Tuning a minibinder against a cyanobacterial DUF2808 protein

The target was a DUF2808 domain-containing protein from Cyanophyceae, and the sequence used may represent a single domain of it. The site comprised a helical stretch near its N terminus, together with several strands and neighboring loops.

Target sequence: MKKTLFLAFVLTATTGLFVPNSHASANENGTLPYISANNSFPPTRADIVRHTFEISNPNNSKQISQIMIQVPEVVKWSNKTKDVVVTDKSGKKVNANVSIKDQNIELNFPESIAPGSELEIDIKNIERVTQGNGPVYRLFAKFDPNSTPMSIGIARFRLY

The starting design, an 89-residue minibinder: MKVYYLFRKKFKREDGSFVEIELDYYPEIGELLVYAFFYKNEKLTKMKGGMMLRIPREDFEEVLKEVEGLKNEELKKLFKEKIKEAISQ

The two are predicted to dock like this:
Amino acid sequence: MKKTLFLAFVLTATTGLFVPNSHASANENGTLPYISANNSFPPTRADIVRHTFEISNPNNSKQISQIMIQVPEVVKWSNKTKDVVVTDKSGKKVNANVSIKDQNIELNFPESIAPGSELEIDIKNIERVTQGNGPVYRLFAKFDPNSTPMSIGIARFRLY
Amino acid sequence: MKVYYLFRKKFKREDGSFVEIELDYYPEIGELLVYAFFYKNEKLTKMKGGMMLRIPREDFEEVLKEVEGLKNEELKKLFKEKIKEAISQ
Repeated sequence: MKKTLFLAFVLTATTGLFVPNSHASANENGTLPYISANNSFPPTRADIVRHTFEISNPNNSKQISQIMIQVPEVVKWSNKTKDVVVTDKSGKKVNANVSIKDQNIELNFPESIAPGSELEIDIKNIERVTQGNGPVYRLFAKFDPNSTPMSIGIARFRLY
Repeated sequence: MKVYYLFRKKFKREDGSFVEIELDYYPEIGELLVYAFFYKNEKLTKMKGGMMLRIPREDFEEVLKEVEGLKNEELKKLFKEKIKEAISQ
């Protein structure tokens, strides 16, 4: 009998034993890229903020060729490629070809991101969101340029 | 990438906290994504955590069978209806 994780997922979601964090991933065996942290800067009621995403590519994963970020409709920002910056763990800029279409940010890495690496992705010049349940970004990755994208998680930002 | 937001609905958890369940369909990758967003209370102003499950197309029919095992009738009805819609795509 084939069994998926669906019932277990829904049961876990409804029981109240889950320990929450600000991001989510269904990385069962730790072989997929995931969101390790997300933050808003400044952490105040400033009118303009920067949303940041820390991405980890675990040691037993593959080279990442692309990351895609689905920006929620409630987020109002510049939609300029210059306002999307990628840095490595040391703070050095990572070369990425950025394109933006229909609230989707595509980051293409000419030098793919090795297993065991960490990145920070910054989206700048965001109008602070004051309504609703906090914006939720959805992130995807490709290992090969010709592969099907896979979801690597969600990131929710706190309202200030 | 094209996405269909099939449903998003708030439910009270058994411990009195809250969860929003969301089902999304990405036709270009052929996957359903199930999200759960957790809140400490009814305020819903700050999420405390979340979960995500990827359902590849080869699992749609099996998941549809598993939906019958859900206790929450509203959630069962939503998943059944919307997964059937995705299958018919």

All structures and binding effects described here came from computation, not measurement. Each step made one or two swaps in the binder and was compared with the current lead, initially the starting design.

The first step combined Y26L, in the binder's second strand, with E66D, in its first helix. On this prediction, the pair would make binding stronger. The starting design could not be placed reliably on the target, whereas now D66 rested against target K3 and L7, and L26 grazed target T148. Neither swap could be credited alone, and both were carried forward.

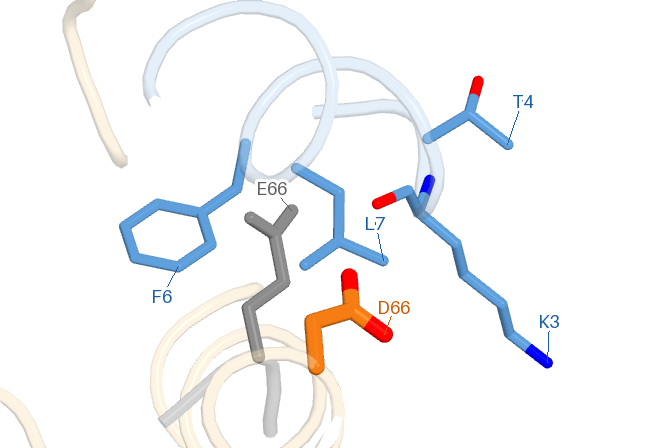
E66D near target K3, T4, F6 and L7, with the old side chain gray, the new one orange and target residues blue. These views use one predicted model apiece and draw its polar contacts as dashes; only those that persist from model to model count as bonds in the text.

Applied to the current lead, M52E in the fourth strand greatly favored predicted binding. The methionine had lain against target L32 and M150. The binder now shifted, and the glutamate met target I154 and formed a salt bridge with target R138. Binder E22 gained a salt bridge to target R156, while binder Y35 hydrogen-bonded to R138 and leaned on I154. Binder Y5 left R138, and binder R8 moved away from both I154 and the like-charged R138. Pairing acids with the target's arginines probably stabilized this arrangement, and the swap was kept.

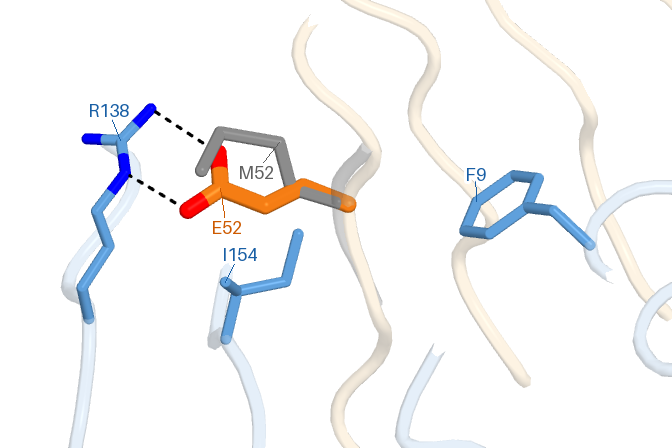
M52E with target F9, R138 and I154, the old binder laid onto the new pose.

Next came R13E in the first strand, a probable impairment and a large one. The arginine had hydrogen-bonded to the backbone of target T12 and A13, and the variant had no dependable docking position. Glutamate cannot donate hydrogen bonds to backbone carbonyls as arginine does, which may explain the loss. R13 stayed.

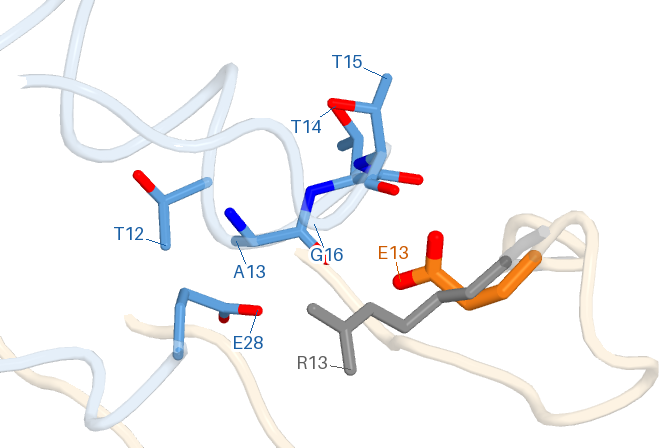
R13E near target T12, A13 and T14, the variant laid onto the earlier design's pose.

Predicted affinity for the Y35A variant, altered in the third strand, went down sharply. The tyrosine had covered target V136 and I154 while hydrogen-bonding to target R138. Alanine offers neither the broad ring nor the hydroxyl, a likely reason why the binder no longer settled into a clear position. The swap was dropped.

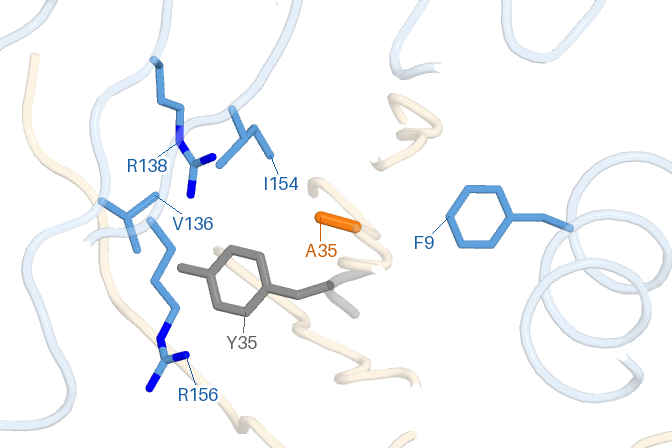
Y35A with target V136, R138 and I154.

The binder was then modified through M47I, in a loop, and D66P, in the first helix, and its predicted affinity fell steeply. M47 had made a backbone-to-backbone hydrogen bond with target N38 and touched N38 and R156, while D66 had lain against target K3 and L7. The variant's placement was uncertain. Proline can disrupt a helix and isoleucine branches close to the backbone, so either could have been responsible. Neither was kept.

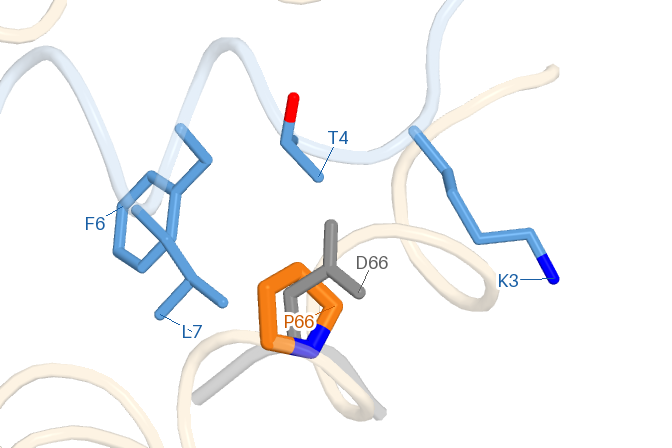
D66P near target K3, F6 and L7, the variant laid onto the earlier design's pose.

On the next prediction, E52Y would make binding much weaker. In place of the glutamate's salt bridge with target R138, the tyrosine lay against target H23, A24, S25, I152 and G153 in a shifted pose, with hydrogen bonds to the backbone of A26 and S151. Binder M1 found contacts too, but binder E22 lost target R156, Y35 lost its bond to R138, and I21 left target T14. The new contacts apparently could not replace the old polar network, so E52 remained.

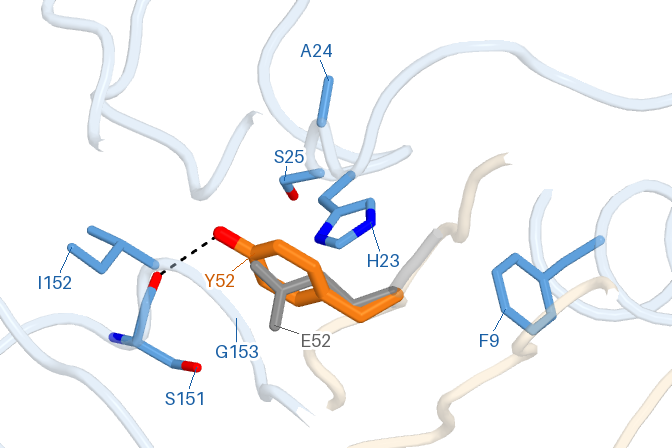
E52Y with target H23, A24, S25 and I152, the old binder laid onto the new pose.

Introduced into the current lead, G50S in the fourth strand strongly disfavored predicted binding. The glycine had formed a backbone-to-backbone hydrogen bond with target I154, and with serine no convincing complex emerged. Backbones that approach this closely may leave no room for even a small side chain. The glycine was retained.

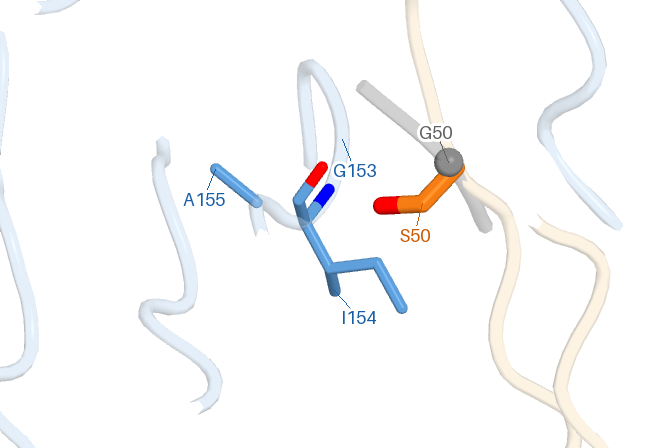
G50S near target G153, I154 and A155, the variant laid onto the earlier design's pose.

R13Q was a probable impairment, though a milder one than R13E. The glutamine hydrogen-bonded to the backbone of target G16 instead of T12 and A13. Together the variants suggested that a neutral donor could partly fill this role, but that arginine's reach and positive charge suited it better. The lead was unchanged.

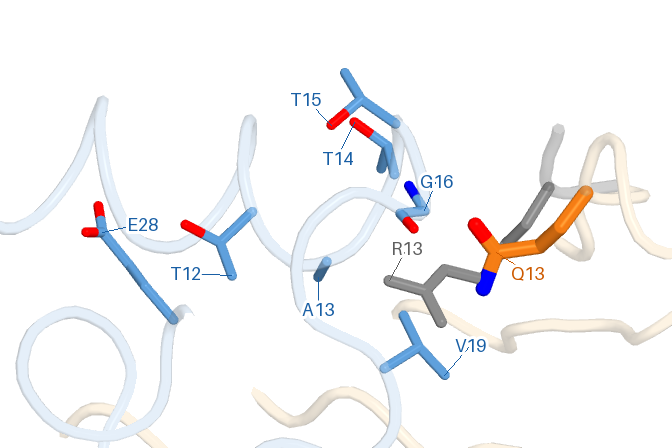
R13Q with target T12, A13 and G16.

Predicted affinity for the E52Q variant dropped a long way. The glutamine only brushed target F9, giving up R138 and I154 as the pose moved. Binder E22 switched from target R156 to R138, binder R8 came close to R138, Y35 lost its hydrogen bond, and F37 left target V136. Because glutamine is nearly glutamate's shape, this was good evidence that the negative charge mattered. The swap was set aside.

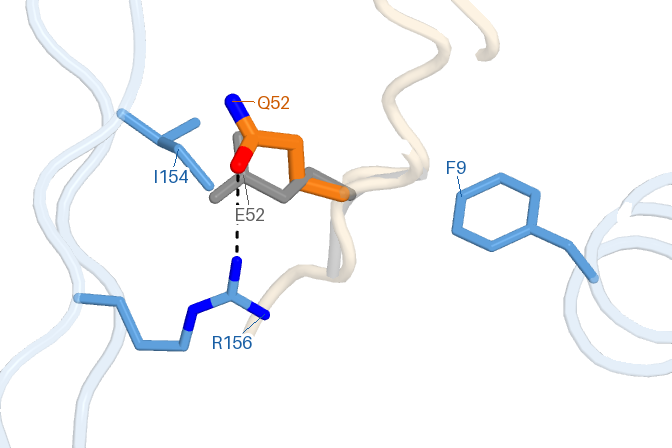
E52Q with target F9, I154 and R156, the old binder laid onto the new pose.

With R8E in the first strand and K48P in the fourth, the binder's computed affinity fell heavily. R8 had sat near the like-charged target R156, and K48 had lightly touched target I35 through N38. The variant could not be positioned with confidence. Proline may have distorted the strand and masked any benefit from reversing the charge, but the effects could not be separated. Both swaps were dropped.

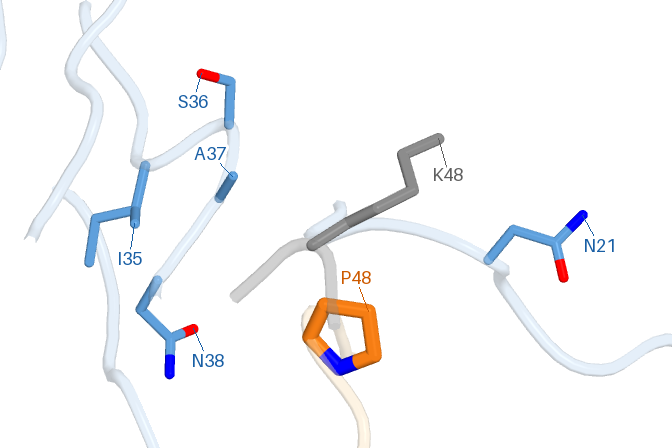
K48P with target I35, S36, A37 and N38.

As modelled, L70I, in a loop after the first helix, would make binding stronger. Leucine had touched target F6, L7 and V10, and isoleucine kept F6 and V10. Elsewhere, binder Y5 gained target N133 and M47 gained target F157, while I21 lost target T14. The differently branched side chain may have seated the binder more comfortably, although the contacts gave no clear reason. This variant became the current lead.

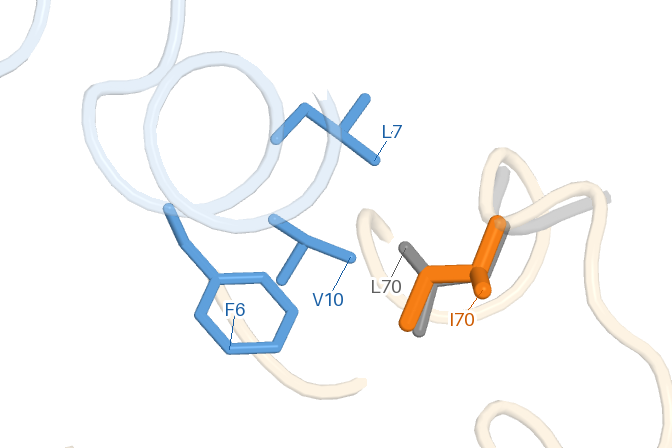
L70I with target F6, L7 and V10.

Applied to that lead, D66Q was about neutral for predicted binding. Aspartate had rested on target L7, whereas glutamine touched F6 and hydrogen-bonded to the backbone of T4, F6 and L7. Hydrogen bonds at an exposed site often merely replace bonds to water, which might be why they brought no clear gain. D66 was retained.

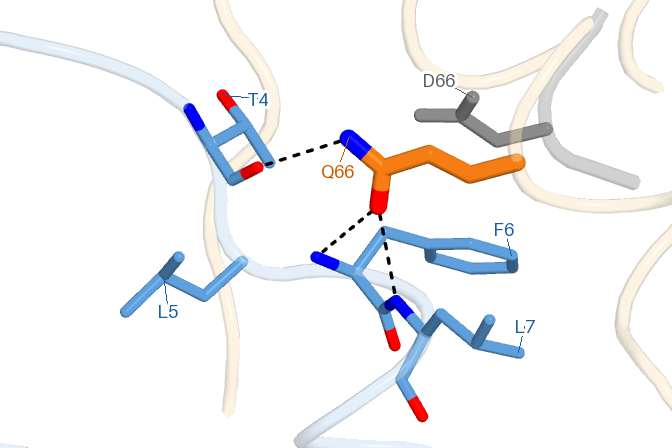
D66Q with target T4, F6 and L7.

G49F, in the fourth strand, was a probable impairment of large size. The glycine's backbone had hydrogen-bonded to target N38, and the variant lacked a well-defined binding position. A bulky ring plausibly kept the strand from getting close enough. The swap was not kept.

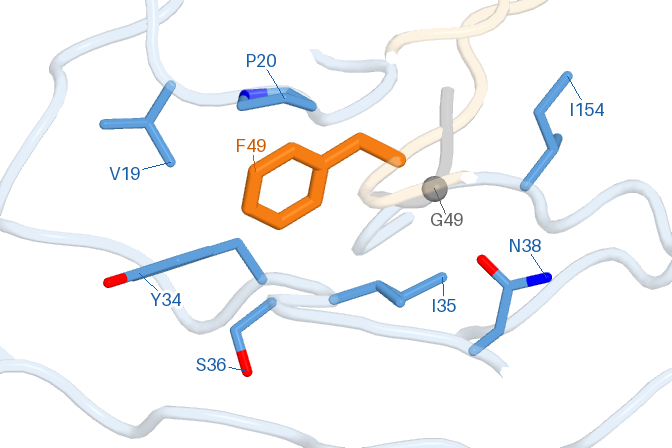
G49F near target I35, S36 and N38, the variant laid onto the earlier design's pose.

Predicted affinity for the E20M variant, changed in the second strand, went far down. The glutamate had formed a salt bridge with target R156, which uncharged methionine cannot do, and the docking became unreliable. R156 seemed to need this acid even with binder E22 still available, so E20 stayed.

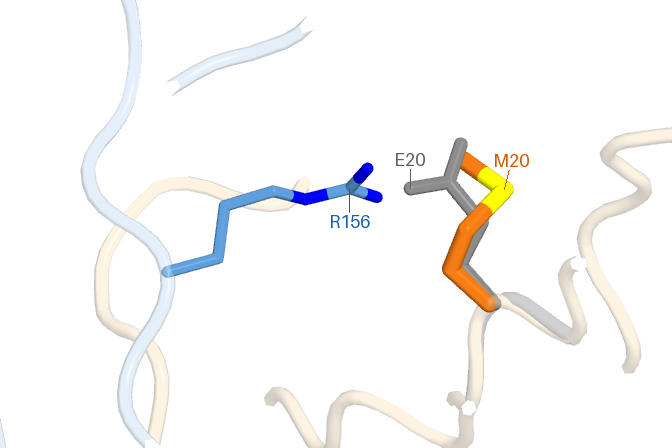
E20M near target R156, the variant laid onto the earlier design's pose.

The binder was next modified through G50Q, and its expected affinity fell sharply. In place of the glycine's backbone pairing with target I154, there was no trustworthy arrangement at all. Small serine and longer glutamine had fared alike, supporting the inference that this position had no space for a side chain. The lead kept G50.

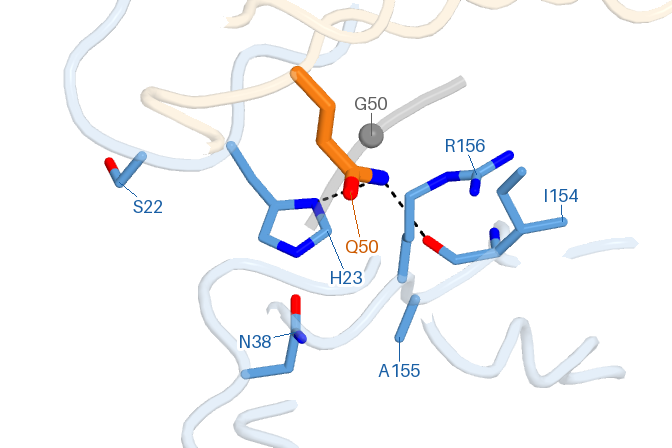
G50Q with target I154, A155 and R156.

According to the prediction, R54Q in the fourth strand would make binding much weaker. The arginine had sat near target R138, so removing it might have relieved repulsion, yet the variant could not be placed securely. The contacts did not explain this result. R54 was retained.

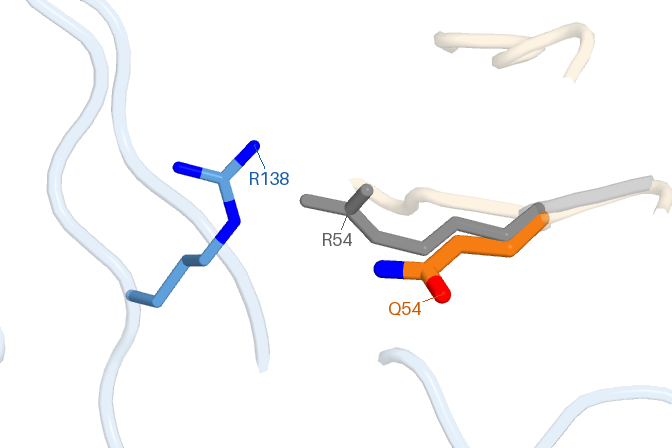
R54Q near target R138, the variant laid onto the earlier design's pose.

Applied together, D66H in the first helix and F79I in the second disfavored predicted binding. H66 kept the aspartate's contact with target L7 and added K3, while I79 touched target F6 as the phenylalanine had. Losing an aromatic partner for F6 might have mattered, but neither swap was tested alone. Neither was carried forward.

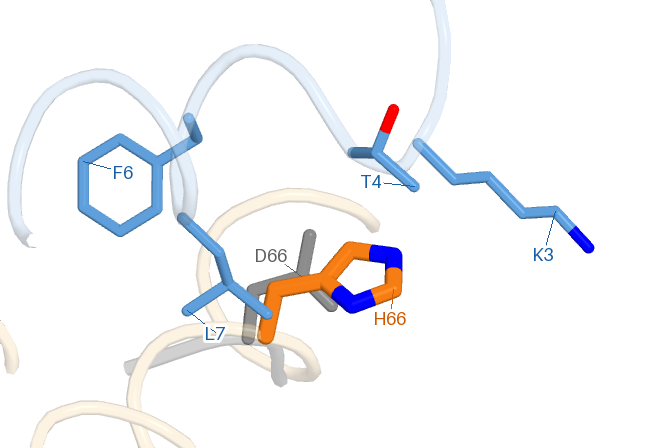
D66H with target K3, F6 and L7.

G49M was a probable impairment, and a severe one. The glycine's backbone had bonded to target N38, while the methionine variant found no reliable fit. Flexible methionine thus did no better than rigid phenylalanine, suggesting that bulk itself was the problem. The glycine remained.

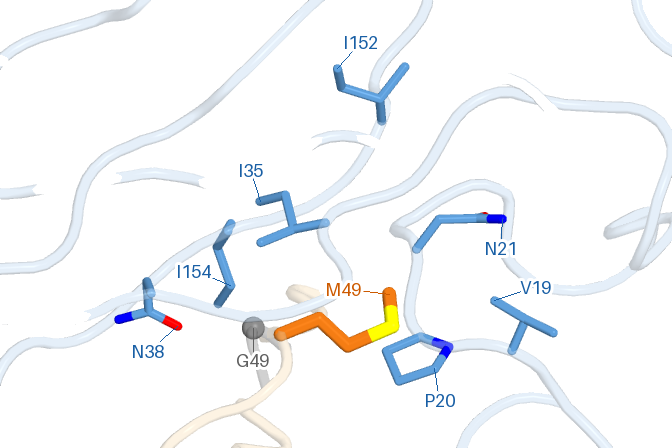
G49M near target I35, N38 and I154, the variant laid onto the earlier design's pose.

The best design overall was the lead that emerged from the L70I step, carrying Y26L, M52E, E66D and L70I. Its predicted binding was far better than that of the start, and its interface was modelled with confidence.

Final sequence: MKVYYLFRKKFKREDGSFVEIELDYLPEIGELLVYAFFYKNEKLTKMKGGMELRIPREDFEEVLKDVEGIKNEELKKLFKEKIKEAISQ

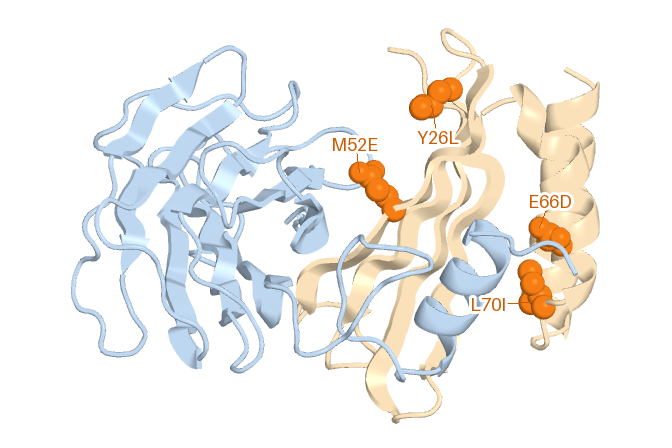
The whole final complex, with the target pale blue, the binder pale orange and side chains that differ from the start as orange spheres.

For this target, the predictions favored acids facing its arginines: binder E52 for R138, and E20 with E22 for R156. Beside them, they favored tyrosine at binder position 35, covering target I154 and hydrogen-bonding to R138. They also favored glycines at binder positions 49 and 50, whose backbones reached target N38 and I154, and arginine at 13 to engage the backbone of target T12 and A13.

The target's helix was met mainly by hydrophobic side chains. In the final model, binder L53, I55, V63, V67, I70 and F79 surrounded target F6, and binder V34, A36, M51 and L53 met target F9. Most of these were never varied, but isoleucine was preferred to leucine at 70, and nearby position 66 accepted aspartate or glutamine about equally.

The predictions argued against adding side chains at binder positions 49 and 50, removing the charge at 20 or 52, trimming Y35, or replacing R13 or R54, even though R54 sat near a like charge. Prolines at 48 and 66 remained suspect, although each was tried only alongside another swap.